The target is a U2A'/phosphoprotein 32 family A C-terminal domain-containing protein from Mollusca.

Target sequence, possibly one domain of the protein: MALTEAKSGARARWSLAYSNLAGPPVELTRKYGNIIEELDMSNNRVSDLRFLADFPKLNTLVVDHNAIHSHVKIPYMPGLHTIWLNHNSVKNLGIFLETLSKNCPNLRYLSLMNNEAAPSYFNGGTLQQYTEFRYLVISSLSKLEYLDFQPVTQQERREAEKAYSIKVKKKTSKGSIKKSSTENLS

Starting nanobody (VHH), numbered sequentially along the chain: EVQLVESGGGLVKPGGSLRLSCAASGFTFSTYIMAWFRQAPGKEREFVSAINTKGKTGYADSVKGRFTISRDNAKNSLYLQMNSLRAEDTAVYYCAAIPERRGTHFSPRSVLYWGQGTLVTVSS

Structure prediction before any mutation:
Amino acid sequence: MALTEAKSGARARWSLAYSNLAGPPVELTRKYGNIIEELDMSNNRVSDLRFLADFPKLNTLVVDHNAIHSHVKIPYMPGLHTIWLNHNSVKNLGIFLETLSKNCPNLRYLSLMNNEAAPSYFNGGTLQQYTEFRYLVISSLSKLEYLDFQPVTQQERREAEKAYSIKVKKKTSKGSIKKSSTENLS
Amino acid sequence: EVQLVESGGGLVKPGGSLRLSCAASGFTFSTYIMAWFRQAPGKEREFVSAINTKGKTGYADSVKGRFTISRDNAKNSLYLQMNSLRAEDTAVYYCAAIPERRGTHFSPRSVLYWGQGTLVTVSS
Repeated sequence: MALTEAKSGARARWSLAYSNLAGPPVELTRKYGNIIEELDMSNNRVSDLRFLADFPKLNTLVVDHNAIHSHVKIPYMPGLHTIWLNHNSVKNLGIFLETLSKNCPNLRYLSLMNNEAAPSYFNGGTLQQYTEFRYLVISSLSKLEYLDFQPVTQQERREAEKAYSIKVKKKTSKGSIKKSSTENLS
Repeated sequence: EVQLVESGGGLVKPGGSLRLSCAASGFTFSTYIMAWFRQAPGKEREFVSAINTKGKTGYADSVKGRFTISRDNAKNSLYLQMNSLRAEDTAVYYCAAIPERRGTHFSPRSVLYWGQGTLVTVSS
């Protein structure tokens, strides 16, 4: 597989799409890891995101059409603002969001379309379940501006806080909180 | 100019059947998720059925086993076969086009193009 030269003069943006890769080539990482800001790995075989630690300036990751699952390992990436994860294998939303909120606390753009964890009419989900999915994601990612290419509205954030955040934040005990993984299809 | 034109609605007795059609023009039909929504008087517009670009289908629980969605990309047409109709199926039925990138299909907000609707009345 050949490395595709970025069009930017700083080689800050790279696409390795459609390359049958499990991760970025070692040569790319060694030469450019410290300067890459946007990495497109769409349509590959990625299932492990620990390589992100080699990309300290990365703000945008595209991993659509890969093999990412609920328990994926993600290093601490406070500069990562955009992740597109469409067409992956995320099933347990709660496990995934716990990892994402801890390691990508400044995420502004997320897409999870066509994952089992994102209810759709094609996986037996309902509109109510999708609304609950949005509220859980929104409540878990305090800086999120877009989910599934739809803006996160102020009204949605207020509703998400009513459903998940306000009651939890005010409790003195660690009472049970209903997460999406335990509140699946009703 | 994008157009979605529904037809095939009408009055039918409980237990009867109707076949709805939607003729599409003005966009690349084969690249869109196509869906049917319905709206009963005084109620919110609700999802009925969808079919994606690869032919996979989804149905609301209230219509599963009774309704069958299909598409013909060569004719730019979407269909809904409705069997075993009930009074609660009475509604205006809308053809909807959803860009594949919007993928959620559940929310009316995902719909880019709406048809004008065709009325289905199920009554004795």

All structures here, and the effects on binding read from their interfaces, are computed rather than measured.

## Mutant 1: positions 51 and 103

Tyrosine in place of the binder's Ile51 (CDR2), with leucine in place of Gly103 (CDR3), is predicted to impair binding. In the starting design, Ile51 only grazes target Phe122, and Gly103 only grazes target Met113. The mutant cannot be placed reliably on the target, so its contacts offer no explanation and neither mutation can be singled out. The starting design remains the baseline.

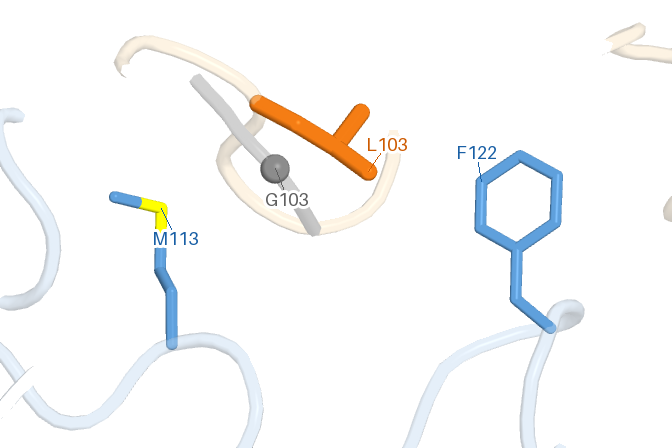
Leucine in place of Gly103, with the old residue in gray, the new one in orange, and target Met113 and Phe122 in blue. Throughout, dashed lines are the polar contacts of just the one model drawn; the text goes by what most predictions agree on, which may be fewer bonds.

## Mutant 2: positions 58, 101 and 104

This mutant has methionine in place of Gly58, aspartate in place of Arg101 and glycine in place of Thr104, a combination predicted to impair binding. In the baseline, Gly58 of CDR2 lightly touches target Tyr121 and Phe122, while Arg101 and Thr104 of CDR3 rest against target Phe149 and Met113, respectively. No dependable complex emerges to show which change matters, and the mutant is set aside.

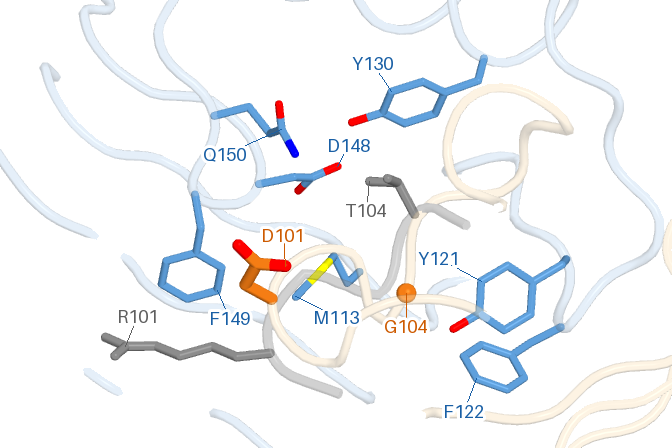
Glycine in place of Thr104 and aspartate in place of Arg101, with target residues including Met113, Tyr121 and Phe149.

## Mutant 3: positions 58 and 108

Putting glutamine in place of Gly58 and leucine in place of Pro108 is predicted to impair binding. Pro108, in CDR3, has no consistent contact with the target, although a proline can help shape a loop. Glutamine adds a side chain beside target Tyr121 and Phe122. Crowding or a looser loop could be responsible, but the modelled complex is too uncertain to tell. The baseline stands.

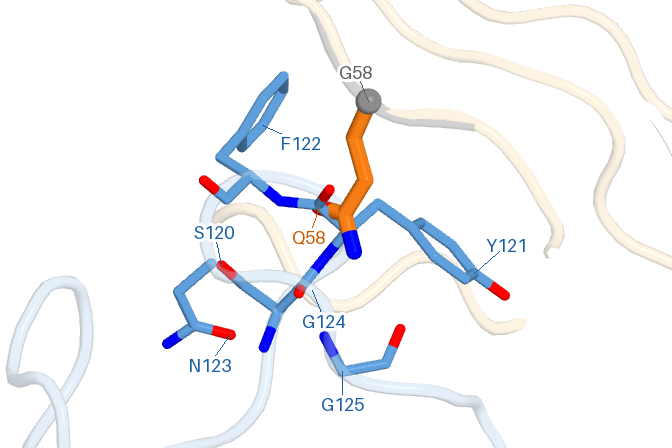
Glutamine in place of Gly58, overlaid on the baseline pose near target Tyr121, Phe122 and Asn123.

## Mutant 4: position 58

On its own, phenylalanine in place of Gly58 is predicted to impair binding. Glycine's light contact with target Tyr121 and Phe122 might suggest a gap for another ring, yet the mutant finds no convincing position on the target. A plausible inference is that the absence of a side chain lets those two target rings approach the binder. Gly58 stays.

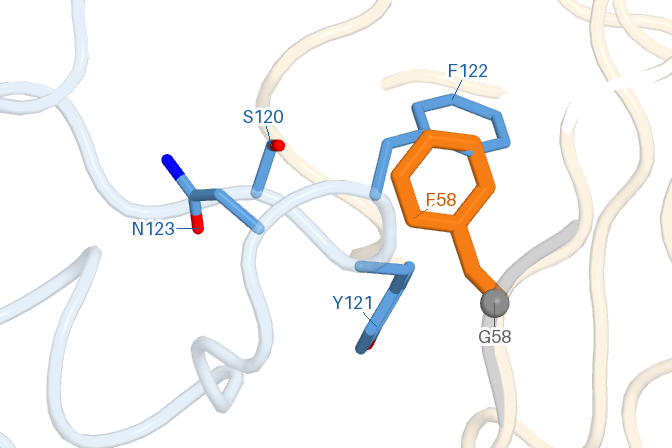
Phenylalanine in place of Gly58, overlaid on the baseline pose beside target Ser120 through Asn123.

## Mutant 5: position 54

Aspartate in place of Lys54, in CDR2, is predicted to improve binding. The lysine has no steady partner, whereas the aspartate forms a hydrogen bond with target His87. A short carboxylate is a good acceptor for a histidine ring's NH, which probably explains why it suits this spot better than a long, positive side chain. Asp54 joins the baseline.

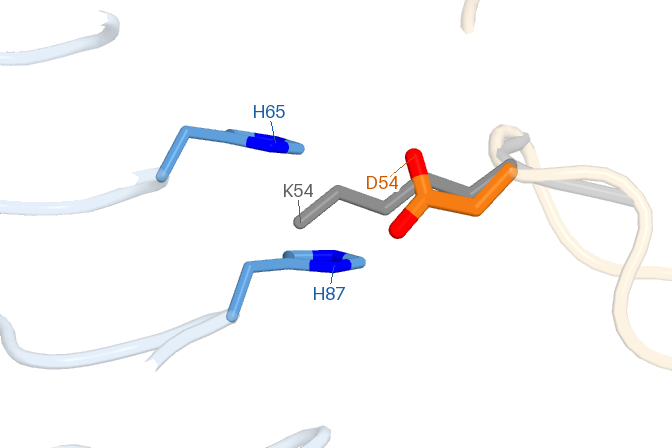
Aspartate in place of Lys54 near target His65 and His87, with the old binder overlaid on the new pose.

## Mutant 6: positions 101 and 105

Together, glycine in place of Arg101 and phenylalanine in place of His105 are predicted to improve binding. In the baseline, His105 lies against target Ser120, Tyr121, Thr126, Leu127 and Tyr130, a patch that the binder's Phe106 occupies in the starting model. It also makes hydrogen bonds to the backbone of target Gly125 and Thr126.

Phe105 gives up those bonds but keeps the packing and extends it to target Pro119 and Gly125. Gly101, meanwhile, retains little of arginine's contact with target Phe149. A nonpolar ring fitting a partly hydrophobic patch is the likelier source of the gain, though neither mutation is tested alone. Both are carried forward.

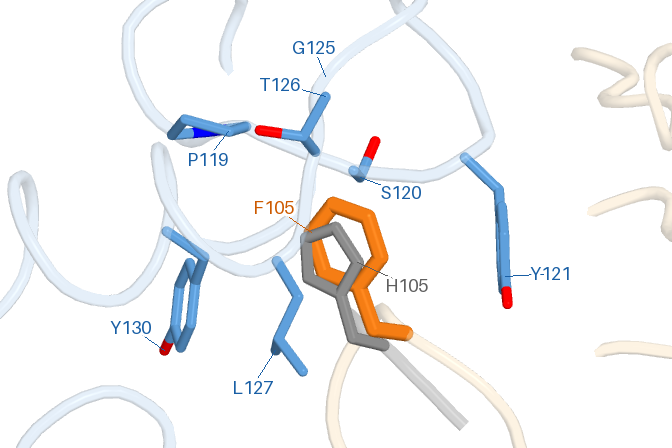
Phenylalanine in place of His105, among target residues including Pro119, Tyr121, Leu127 and Tyr130.

## Mutant 7: positions 50, 104 and 106

The next mutant combines tyrosine in place of Ala50, aspartate in place of Thr104 and histidine in place of Phe106, and is predicted to impair binding severely. All three sites meet the same target loop. Ala50 of CDR2 touches target Phe122, Thr104 shares a backbone hydrogen bond with target Tyr121, and Phe106 now sits against both rings. Added bulk and polarity may disrupt this cluster, but there is no reliable complex to confirm it. None of the three is kept.

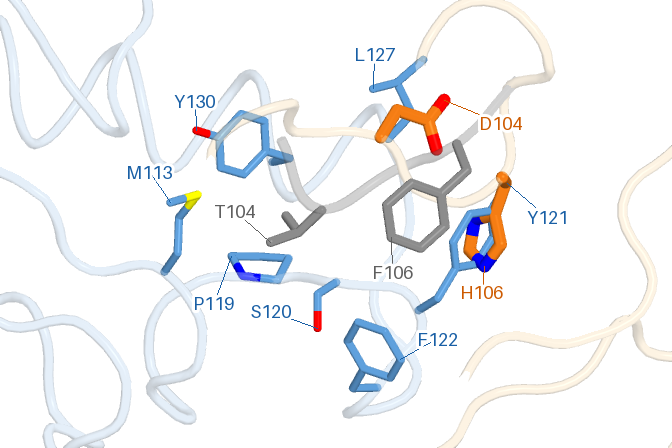
Aspartate in place of Thr104 and histidine in place of Phe106, overlaid on the baseline pose near target Met113, Tyr121 and Phe122.

## Mutant 8: position 106

Methionine in place of Phe106 is predicted to impair binding greatly. The baseline residue presses against target Tyr121 and Phe122 and makes a backbone hydrogen bond to Tyr121, while the mutant has no well-defined binding mode. Since methionine is also hydrophobic, the site seems to need the flat, rigid shape of the ring as well. Phe106 is retained.

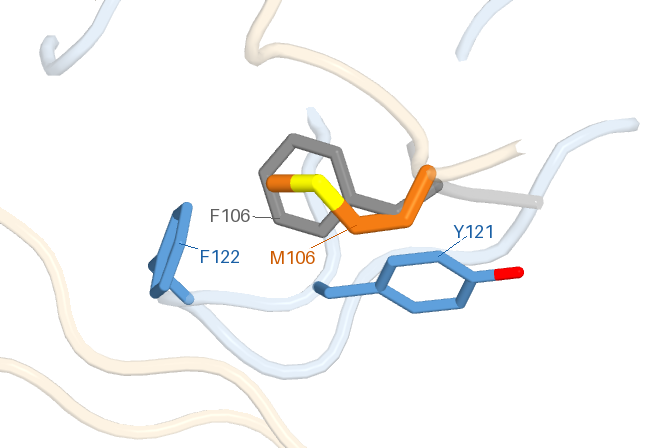
Methionine in place of Phe106, beside target Tyr121 and Phe122.

## Mutant 9: positions 56, 101 and 104

Arginine in place of Lys56, aspartate in place of Gly101 and glycine in place of Thr104 are jointly predicted to improve binding. Arg56 in CDR2 settles against target Phe122, and Asp101 against target Phe149, where their predecessors make only glancing contact. Gly104 loses threonine's packing with target Met113 and Ser120 but preserves the backbone hydrogen bond to target Tyr121.

All three enter the baseline, and the credit cannot be divided. Asp101 and Gly104 also appear in mutant 2, which casts suspicion on Met58 there, although the backgrounds differ.

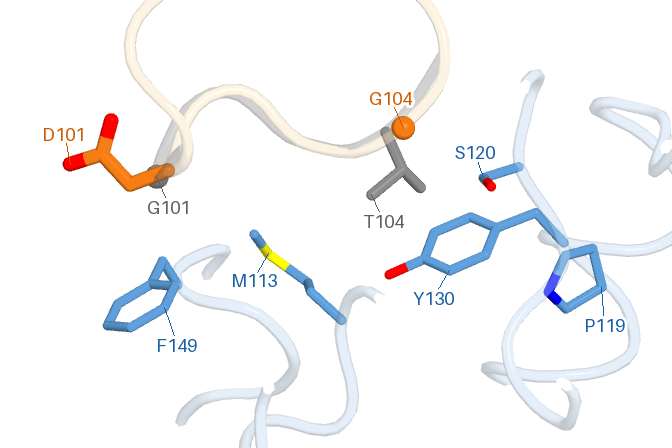
Glycine in place of Thr104 and aspartate in place of Gly101, with target residues including Met113, Ser120 and Phe149.

## Mutant 10: position 106

A single mutation, arginine in place of Phe106, is predicted to impair binding sharply. Phenylalanine's contact with target Tyr121 and Phe122 gives way to a complex that cannot be modelled with confidence. As with methionine, a flexible chain appears to be a poor substitute for the ring, and burying a charge may add to the cost. The baseline is unchanged.

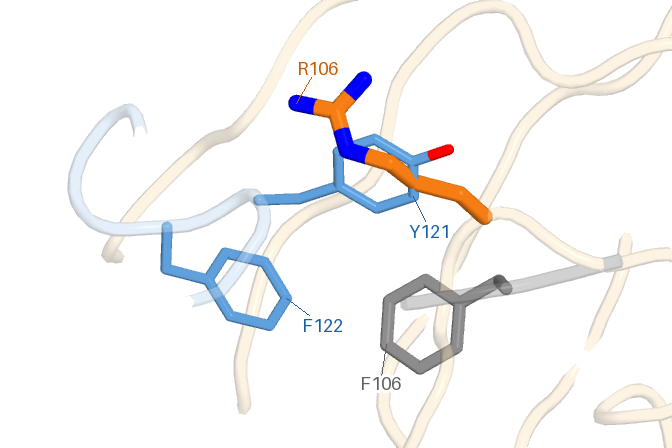
Arginine in place of Phe106, overlaid on the baseline pose next to target Tyr121 and Phe122.

## Mutant 11: positions 57 and 58

Pairing serine in place of Thr57 with arginine in place of Gly58 is predicted to impair binding by a wide margin. Both original CDR2 residues just brush target Tyr121 and Phe122, and the mutant's placement is unresolved. Given mutant 4, the large side chain at 58 is the stronger suspect, but serine may contribute. Neither is adopted.

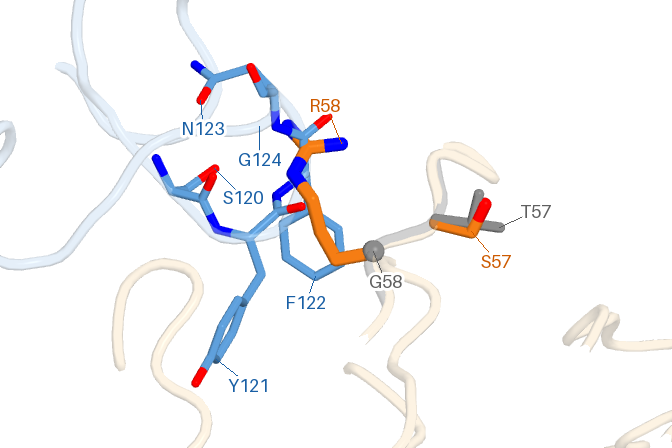
Arginine in place of Gly58 and serine in place of Thr57, overlaid on the baseline pose along target Ser120 through Gly124.

## Mutant 12: positions 54 and 101

Arginine in place of Asp54, along with serine in place of Asp101, is predicted to impair binding strongly. Ser101 still contacts target Phe149. Arg54 lies against target His65 and His87, exchanging aspartate's hydrogen bond to His87 for one to that residue's backbone. With both sites still engaged, the contacts alone do not explain so large a loss. Read with mutant 5, the result suggests that position 54 prefers a short acid to a long base. The baseline keeps both aspartates.

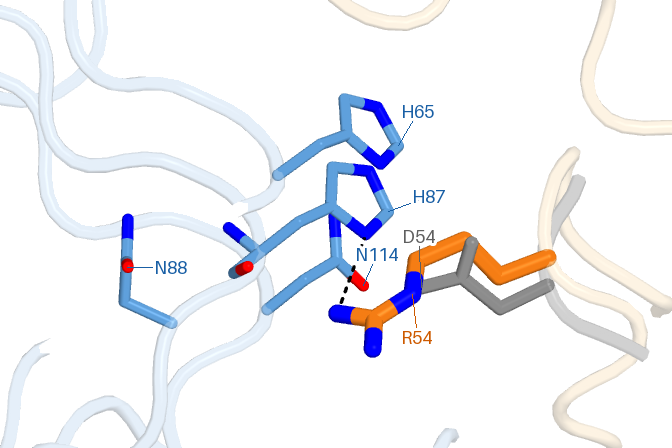
Arginine in place of Asp54, with target His65, His87, Asn88 and Asn114.

## Mutant 13: position 58

Glutamine in place of Gly58, this time alone, is predicted to impair binding greatly. Where glycine skims target Tyr121 and Phe122, glutamine leaves no trustworthy bound arrangement. A polar side chain and an aromatic one have now each done harm in isolation, which points to limited space, or a backbone shape that needs glycine. The baseline holds.

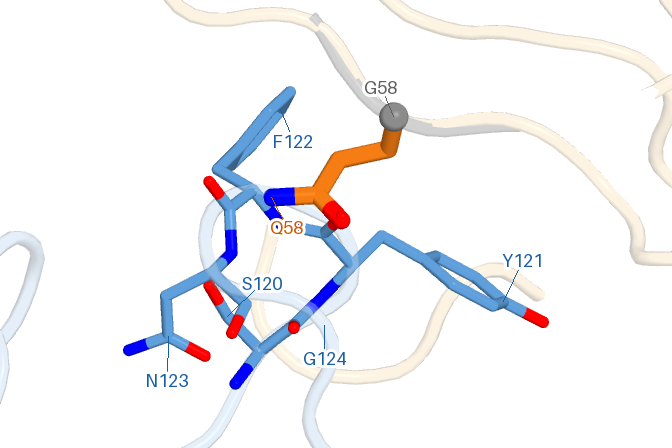
Glutamine in place of Gly58, overlaid on the baseline pose by target Ser120 through Gly124.

## Mutant 14: positions 50, 58 and 106

Here tryptophan in place of Ala50, glutamine in place of Gly58 and tyrosine in place of Phe106 are predicted to impair binding severely. The original residues all border target Phe122, and the mutant yields no credible complex. Because Gln58 causes a large loss by itself, little can be concluded about Trp50 or Tyr106. All three are dropped.

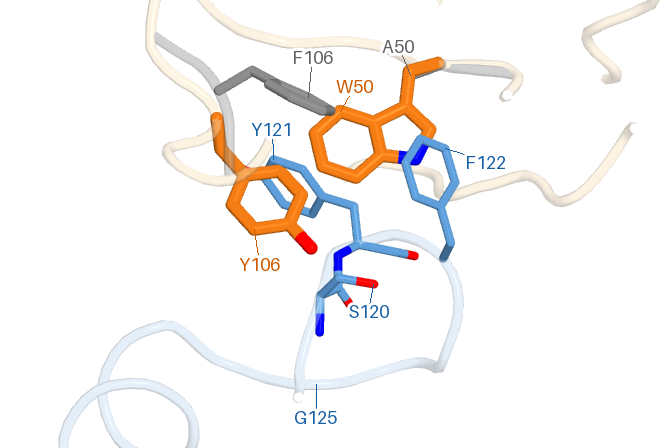
Tyrosine in place of Phe106 and tryptophan in place of Ala50, overlaid on the baseline pose with target Ser120, Tyr121, Phe122 and Gly125.

## Mutant 15: position 104

Introducing phenylalanine in place of Gly104 is predicted to impair binding heavily. The backbone hydrogen bond with target Tyr121 survives, and the ring adds contacts with target Met113, Asn114, Ser120 and Phe122. Elsewhere, however, the binder's Asp54 loses its hydrogen bond to target His87, and Arg56 leaves target Phe122 and bonds to target Asn114. The ring seems to gain local packing at the expense of CDR2's fit. Gly104 remains in the baseline.

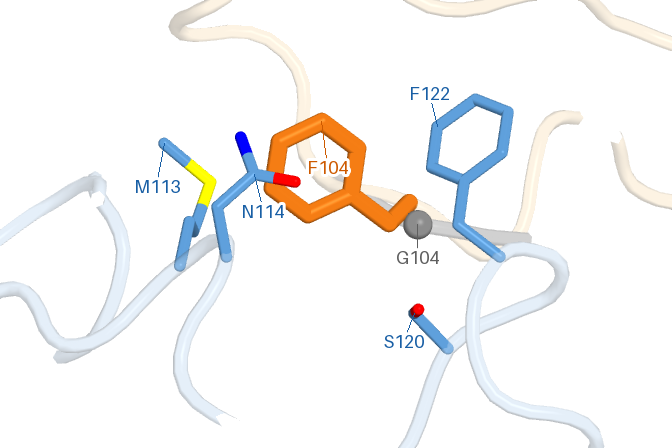
Phenylalanine in place of Gly104, with target Met113, Asn114, Ser120 and Phe122.

## Mutant 16: position 101

With phenylalanine in place of Asp101, predicted binding is essentially unchanged. Both side chains rest against target Phe149, and pairing two aromatic rings brings no evident advantage. This contact appears tolerant of very different chemistry. The baseline continues with Asp101.

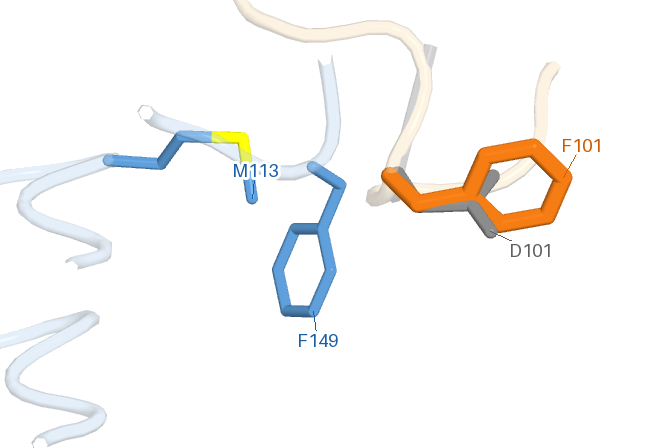
Phenylalanine in place of Asp101, with target Met113 and Phe149.

## Mutant 17: positions 58 and 105

Asparagine in place of Gly58 and methionine in place of Phe105 are together predicted to impair binding greatly. One adds a side chain beside target Tyr121 and Phe122, and the other removes the ring that contacts target Pro119, Leu127, Tyr130 and their neighbours. Either could account for the loss, and the modelled complex is too doubtful to separate them. Neither is carried forward.

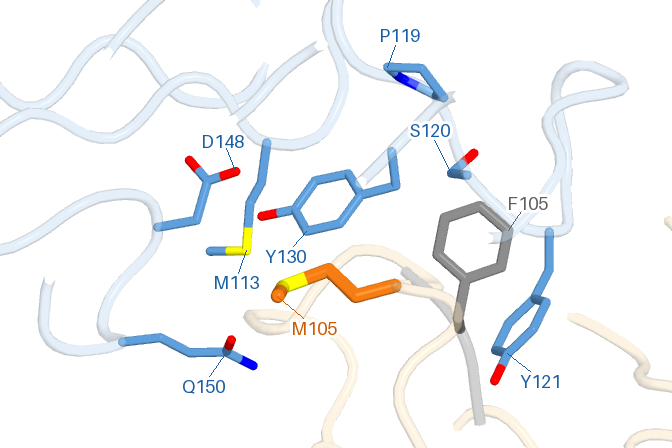
Methionine in place of Phe105, with target residues including Pro119, Ser120, Tyr121 and Tyr130.

## The resulting design and what the target favors

The best design in the series is mutant 9, which differs from the start by Asp54, Arg56, Asp101, Gly104 and Phe105. Its predicted binding is far better than the starting design's, and its interface is modelled with moderate confidence.

Final sequence: EVQLVESGGGLVKPGGSLRLSCAASGFTFSTYIMAWFRQAPGKEREFVSAINTDGRTGYADSVKGRFTISRDNAKNSLYLQMNSLRAEDTAVYYCAAIPEDRGGFFSPRSVLYWGQGTLVTVSS

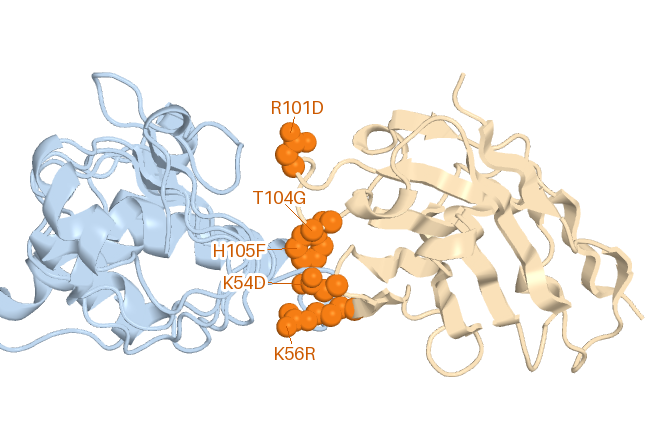
The whole final complex, with the target in pale blue, the binder in pale orange and the side chains that differ from the start as orange spheres.

The predictions favor a binder that encloses the target's two aromatic loop residues, Tyr121 and Phe122. The binder's framework Phe47 meets Tyr121, its Ile33, Ala50, Asn52 and Arg56 surround Phe122, and its Phe106 touches both. A second CDR3 ring, Phe105, covers the patch running from target Pro119 to the helical Leu127 and Tyr130.

Beside this core, the models favor a short acid at binder position 54 to bond with target His87. The binder's Glu100 also bonds to that histidine, and its Asn52 bonds to target Asn114. Position 104 needs no side chain for its backbone bond to target Tyr121, while position 101 does about equally well with aspartate or phenylalanine against target Phe149.

The predictions argue against adding a side chain at binder position 58, replacing the ring at 106 with a flexible chain, or putting a bulky ring at 104. A long, basic residue at 54 also looks unfavorable. Enlarging Ala50 and replacing Phe105 are suspect too, though that evidence comes only from combined mutations.